# Designing a minibinder for a Bacillota ATP-cone domain-containing protein

This site asks a binder to cover hydrophobic side chains on several helices and a loop while accommodating the charged and polar groups among them. Burying hydrocarbon is generally favorable, but burying a polar group without a partner is costly.

The target is an ATP-cone domain-containing protein from Bacillota, possibly just one domain of it: MEIKLQIGDTEKTFVTGRPKARAVRDAIKLAKNLDPKNISEETLDEMVDFTVDTYGKQFTRDDVYDGIYADEMIEVLTKTVREVANGTSKKVESKNDQAGTVVENC

The starting binder has 82 residues: SIDLSSLSSEEAKKLLEKLFEEMEKDKKELEKNPTKEKLEKAKKRADIAAEVISKHSPPPALILQVAVAIFQLFIIIAANNN

In silico complex, binder last:
């Protein structure tokens, strides 16, 4: 699976494989502490931290907040966790060197 | 398969509110007794909710509420796929 972040003037693409068991275990603890009826800034921080950890800390929490528009960030966060749950991470393609991939099929 | 893109904004909002309540029940059921059938139903509801958010512009507070519920359900699903 992959995420695209605006870093400086450049769009960078990051890729990752399947999450390790520790990452899933830590995410379960996190999910139990989240309350969708009582959302705070910490709620977003925790979801972003899950995303950072899922990508092996190739980027920081601030990179996510600075690299994505606010409305796109929610969609990215939910897409990331959905792909982890669906096991699409098992089909991770080779890491891409180029910022912003114009070819979708490779 | 349901025509989600033809919903009015009000219909989309009400559908999300209903899906949120159902996903909260899904969490409780999966914590007590996870089965493959319950996991697949919860995944389908979460996928529908994510699609409605992507195709419509519901109120931001509702988006966040539903996004957290989707997030929690997919983590539970991932934990049970092992």
């Amino acid at each position: 699976m992959e995420i695209k972040l605006q870093i400086g003037d450049t769009e960078k693409t990051f890729v990752t494989g399947r999450p390790k068991a520790r990452a899933v275990r830590d995410a379960i603890k996190l999910a139990k502490n989240l309350d969708p009826k009582n959302i705070s800034e910490e709620t977003l921080d925790e979801m972003v931290d899950f995303t950072v950890d899922t990508y092996g800390k190739q980027f920081t929490r601030d990179d996510v907040y600075d690299g994505i528009y606010a409305d796109e960030m929610i969609e990215v966060l939910t897409k990331t966790v959905r792909e982890v749950a669906n096991g699409t991470s098992k089909k991770v393609e080779s890491k891409n060197d180029q910022a912003g991939t114009v070819v979708e099929n490779c | 398969s349901i025509d989600l893109s033809s919903l009015s904004s009000e219909e989309a909002k009400k559908l999300l509110e209903k899906l949120f309540e159902e996903m909260e029940k899904d969490k409780k059921e999966l914590e007590k007794n996870p089965t493959k059938e319950k996991l697949e139903k919860a995944k389908k509801r979460a996928d529908i909710a994510a699609e409605v958010i992507s195709k419509h512009s519901p109120p931001p507070a509702l988006i966040l509420q539903v996004a957290v519920a989707i997030f929690q359900l997919f983590i539970i699903i991932a934990a049970n796929n092992n």

All complexes here are modeled, and all binding outcomes are predictions from those models, not measurements.

The binder touches the target mainly through its third helix. Each variant is built on the running best, initially the starting design, and compared with it.

## I53V and V68I

If the binder is given I53V and V68I, it is predicted to bind worse. Binder Ile53 has no steady target contact, while Val68 rests against target Leu34, Pro36 and Ile39. Isoleucine might crowd that spot, but the variant cannot be placed confidently, so neither edit can be blamed.

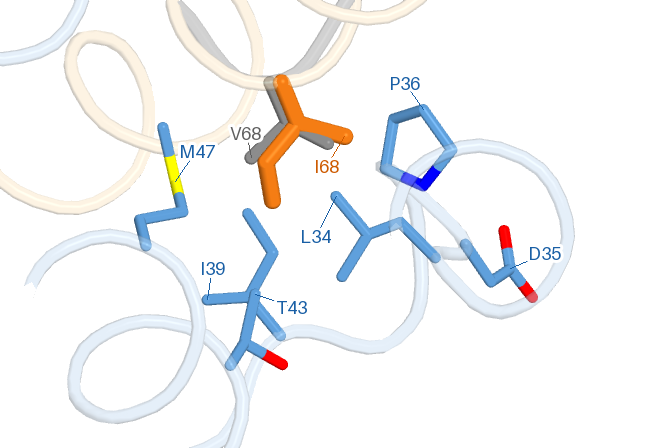
V68I near target Leu34, Pro36 and Ile39, with the old side chain gray, the new one orange and target residues blue. The close-ups each come from a single predicted structure, whose polar contacts are dashed; the text counts only contacts that most of the models share.

## A50G and A69W

With A50G and A69W in place, predicted binding falls. The binder's two alanines only graze the target, Ala50 at Arg82 and Ala69 at Pro36. Glycine could loosen the second helix and tryptophan adds bulk, but no reliable complex emerges to test either idea.

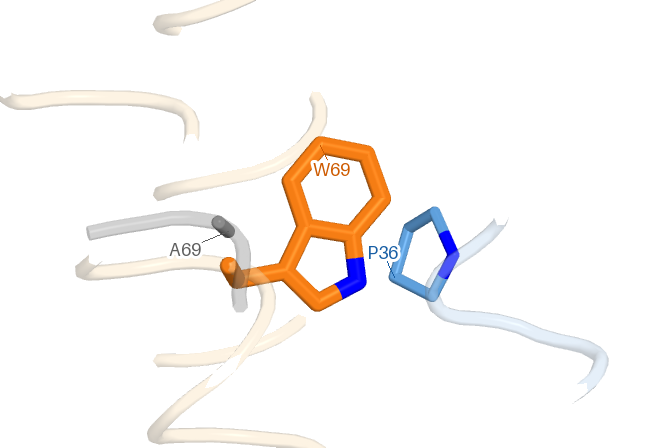
A69W beside target Pro36.

## K43E and F74Y

Once K43E and F74Y are introduced, the binder is predicted to become weaker. Its Lys43 brushes target Asn86, and its Phe74 lies against target Val81, Arg82 and Ala85. The edits reverse a charge and add a hydroxyl, but the uncertain placement leaves the cause open.

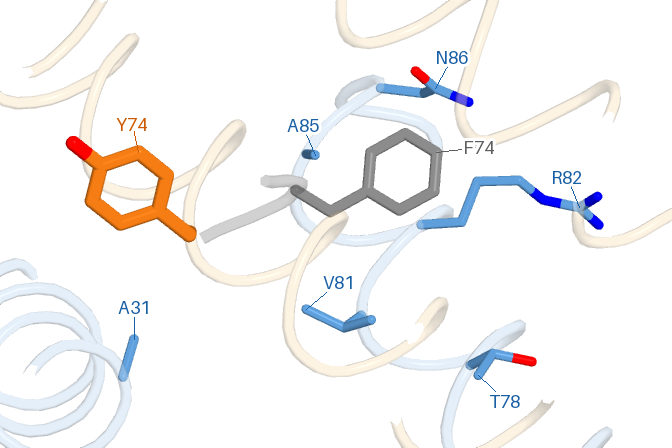
F74Y, laid onto the earlier design's pose, near target Val81, Arg82 and Ala85.

## F20Q and D47W

Given F20Q and D47W, the variant is expected to fall short of the running best. Glutamine removes the binder ring lying against target Pro36 and Lys37, and tryptophan removes a negative charge near target Arg82. Either loss could matter, though the model offers no dependable arrangement.

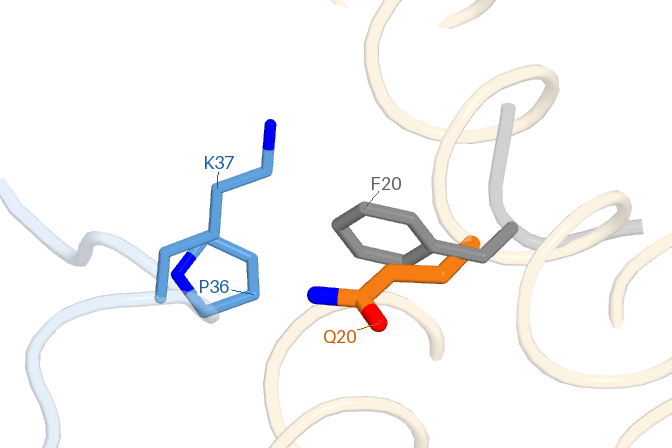
F20Q beside target Pro36 and Lys37.

## L64M and A78N

If the binder receives L64M and A78N, it is expected to bind less well. Its Leu64 meets target Ile39 and Ile74, and its Ala78 meets target Ala85. A flexible methionine or polar asparagine may suit these nonpolar neighbors poorly, but the new contacts remain unresolved.

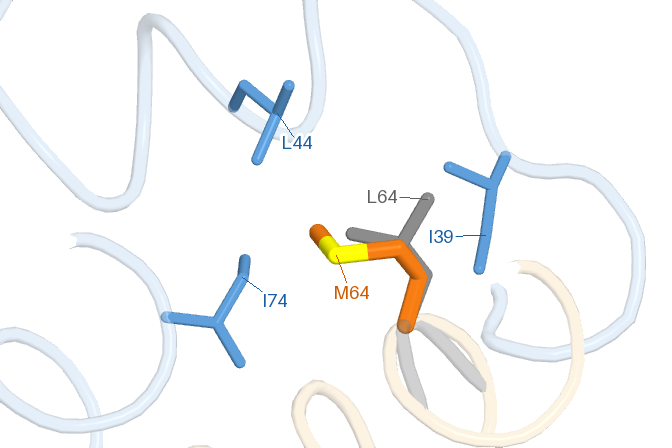
L64M, laid onto the earlier design's pose, near target Ile39, Leu44 and Ile74.

## P58L and F74D

With P58L and F74D in place, predicted binding rises, and both edits are carried forward. Binder position 58, in a loop, makes no steady target contact either way. Binder Asp74 gives up the ring's contacts with target Val81 and Ala85 but forms a salt bridge with target Arg82.

Elsewhere, binder Glu24 reaches target Lys37, some hydrophobic contacts lapse, and binder Lys43 approaches the like-charged target Arg82. Charge pairing plausibly explains the gain, although the loop edit may contribute.

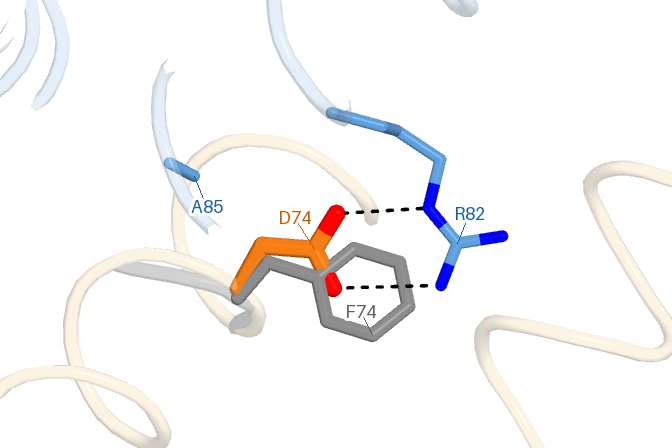
F74D near target Arg82 and Ala85, with the old binder laid onto the new pose.

## E24M and Q72W

Once E24M and Q72W are introduced, the binder is predicted to be far weaker. Methionine replaces the binder's acid beside target Lys37. Tryptophan replaces binder Gln72, whose amide hydrogen-bonds to the backbone of target Ala31 and Leu34. An indole is unlikely to reproduce that geometry, and no credible complex results.

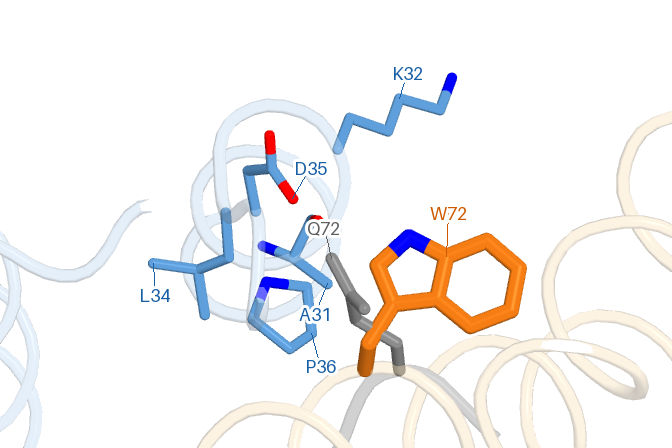
Q72W near target Ala31 and Leu34.

## Q72A

Given Q72A alone, the variant is expected to fall far short of the running best, and its placement is again uncertain. Alanine is too small to crowd anything and has no side-chain hydrogen-bonding group. Together with Q72W, this suggests that the binder depends on glutamine's bonds to the target backbone.

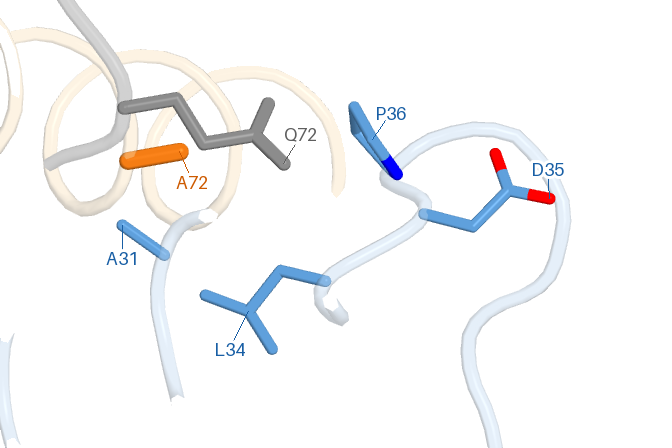
Q72A near target Ala31 and Leu34.

## F20M and I70N

If the binder is given F20M and I70N, it is predicted to bind worse. Its contacts from position 20 to target Pro36 and from position 70 to target Arg82 both dwindle to a graze. Binder Ala69 takes over from Gln65 against that proline. Lost nonpolar contact at either edited position could explain the decline.

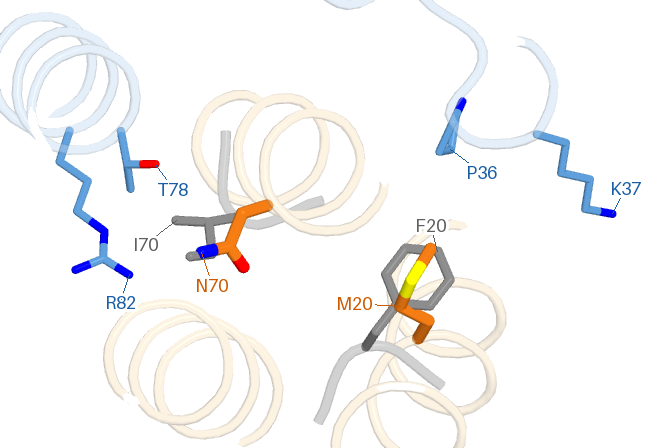
F20M and I70N near target Pro36 and Arg82.

## F71M

With F71M in place, predicted binding stays about level, and the edit is not kept. Binder Met71 retains the ring's contacts with target Leu30, Ala31, Leu34 and Val81 but loses Ala27, while binder Leu64 gains target Thr43. This hydrophobic patch apparently does not require an aromatic ring.

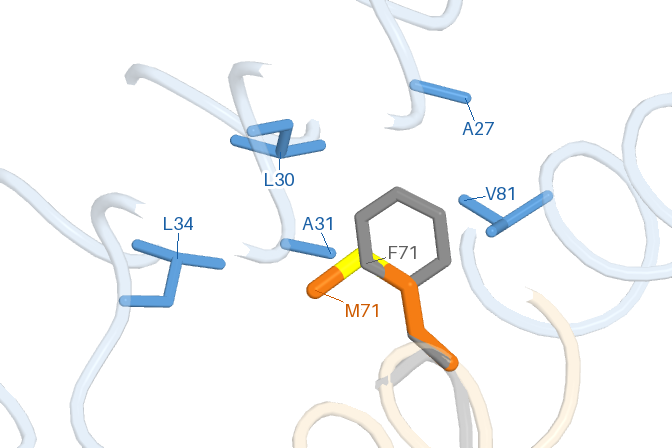
F71M among target Ala27, Leu30, Ala31, Leu34 and Val81.

## F71I

Once F71I is introduced, the binder is predicted to be far tighter, and it becomes the running best. Binder Ile71 keeps target Val81 and trades the ring's other partners for target Met47 and Thr78. Binder Leu64 gains target Thr43 and Ile74, and binder Ala67 gains target Thr78, while binder Glu24 and Ala50 lose contacts.

Since methionine makes little difference, shape seems to matter more than hydrophobicity alone. A short, branched side chain may let the third helix seat better.

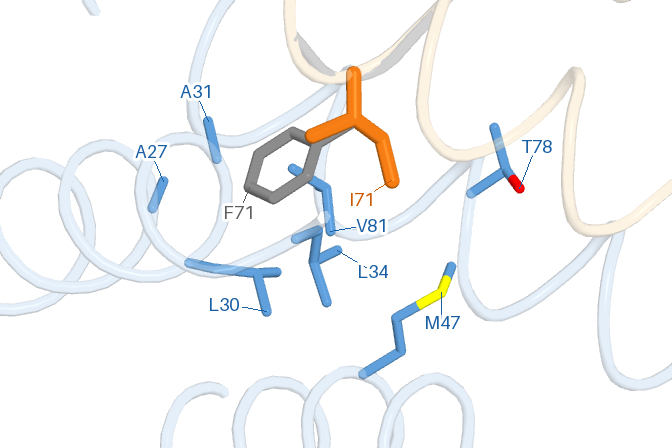
F71I among target Leu30, Leu34, Met47, Thr78 and Val81.

## L64I and Q65V

Given L64I and Q65V, the variant is expected to trail the running best by a wide margin. Binder Ile64 trades target Thr43 for Met47, which binder Ile71 stops touching. Binder Val65 still meets target Pro36 but lacks glutamine's hydrogen bond to its backbone. The lost bond, the rearranged packing or both may be responsible.

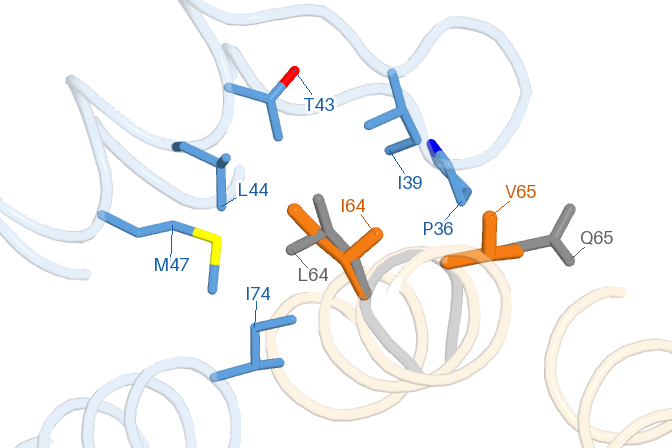
L64I and Q65V near target Pro36, Thr43 and Met47, with the old binder laid onto the new pose.

## P60T and I70W

If the binder receives P60T and I70W, it is expected to bind much worse. Its Thr60 makes fuller contact with target Ile74, Trp70 still lies against target Arg82, and Asp74 gains a hydrogen bond to target Asn86. However, binder Asp47 loses its salt bridge to that arginine, and binder Gln65 stops packing against target Pro36. Tryptophan may disturb the arginine's surroundings, or losing proline may alter the start of the third helix.

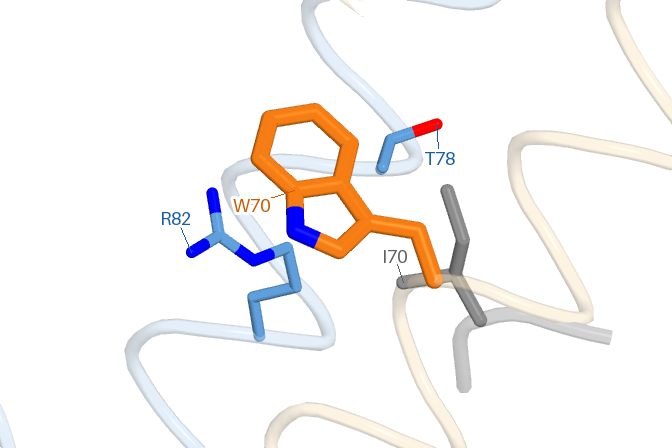
I70W beside target Thr78 and Arg82.

## F20Y and A61L

With F20Y and A61L in place, predicted binding stays about level, and the pair is set aside. Binder Tyr20 preserves the ring contact with target Pro36, and Leu61, like alanine, only skims target Ile39. Binder Ser54 gains target Glu75, perhaps offset by binder Lys28 approaching the like-charged target Lys37.

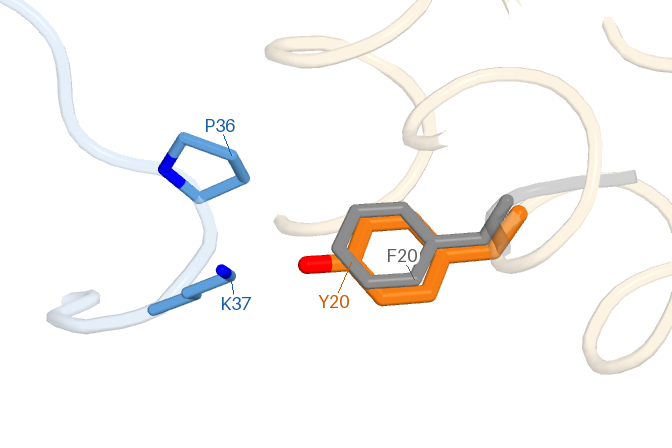
F20Y beside target Pro36 and Lys37.

## F20Y and I63A

Once F20Y and I63A are introduced, the binder is predicted to be tighter, and both edits are kept. Binder Tyr20 again meets target Pro36, and Ser54 again gains target Glu75. Binder Ala63 still touches target Ile74, although Leu64 no longer does.

Comparison with the previous variant points toward I63A, perhaps because a smaller side chain fits more easily. Neither edit is tested alone, however, and the contacts explain little.

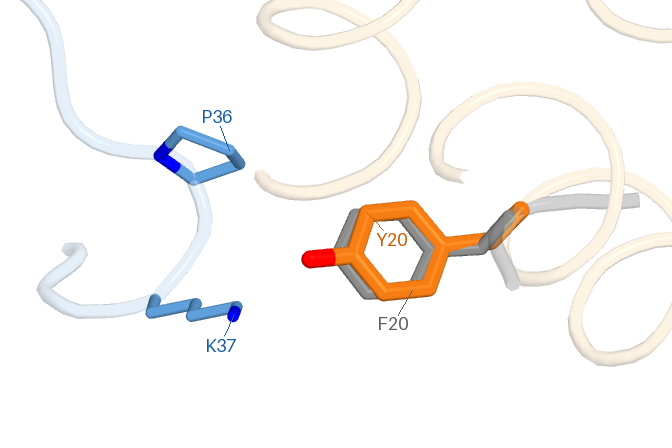
F20Y near target Pro36 and Lys37.

## E21K and A69Y

Given E21K and A69Y, the variant is expected to roughly equal the running best, which stays unchanged. Binder position 21 makes no steady target contact either way. Binder Tyr69 settles against target Pro36 as Tyr20 and Gln65 lose their packing there, apparently a simple exchange. Target Lys37 gains a salt bridge with binder Glu24 but also a like-charged neighbor, binder Lys28.

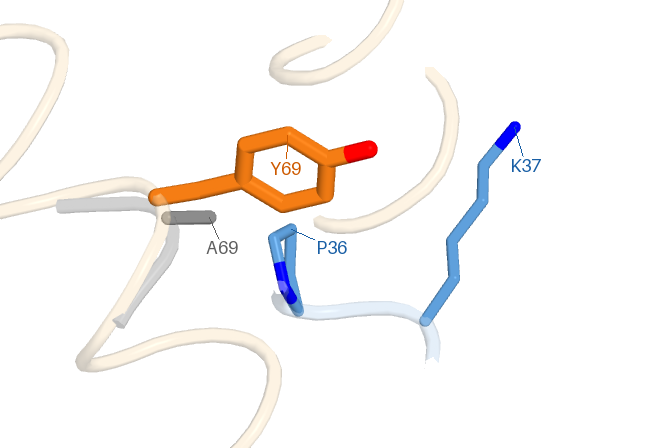
A69Y near target Pro36 and Lys37, with the old binder laid onto the new pose.

## The resulting design

The best design overall carries F20Y, P58L, I63A, F71I and F74D. Its interface is modeled confidently, and it is predicted to bind far better than the start.

Its sequence is: SIDLSSLSSEEAKKLLEKLYEEMEKDKKELEKNPTKEKLEKAKKRADIAAEVISKHSLPPALALQVAVAIIQLDIIIAANNN

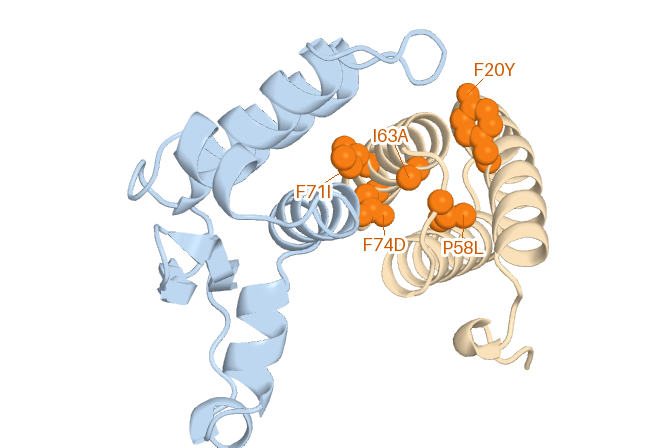
The final complex, with the target pale blue, the binder pale orange and side chains that differ from the start as orange spheres.

## What this target wants

The predictions favor a hydrophobic face on the binder's third helix. Leu64 covers target Ile39, Thr43 and Leu44; Val68 covers target Leu34 and Pro36; and Ile75 covers target Ala27, Ile28 and Ala31. Single edits support compact, branched Ile71 against target Val81, and Gln72 bonded to the backbone of target Ala31 and Leu34.

Paired edits give more tentative support to binder Gln65 and an aromatic residue at position 20, both at target Pro36, and to a small residue at position 63 against target Ile74. They also favor binder Asp47 and Asp74 paired with target Arg82, with binder Ile70 alongside.

The predictions argue against replacing the binder's backbone-bonding glutamines, disturbing Leu64 or Ile70, or assuming that a larger side chain and extra contacts mean a better fit.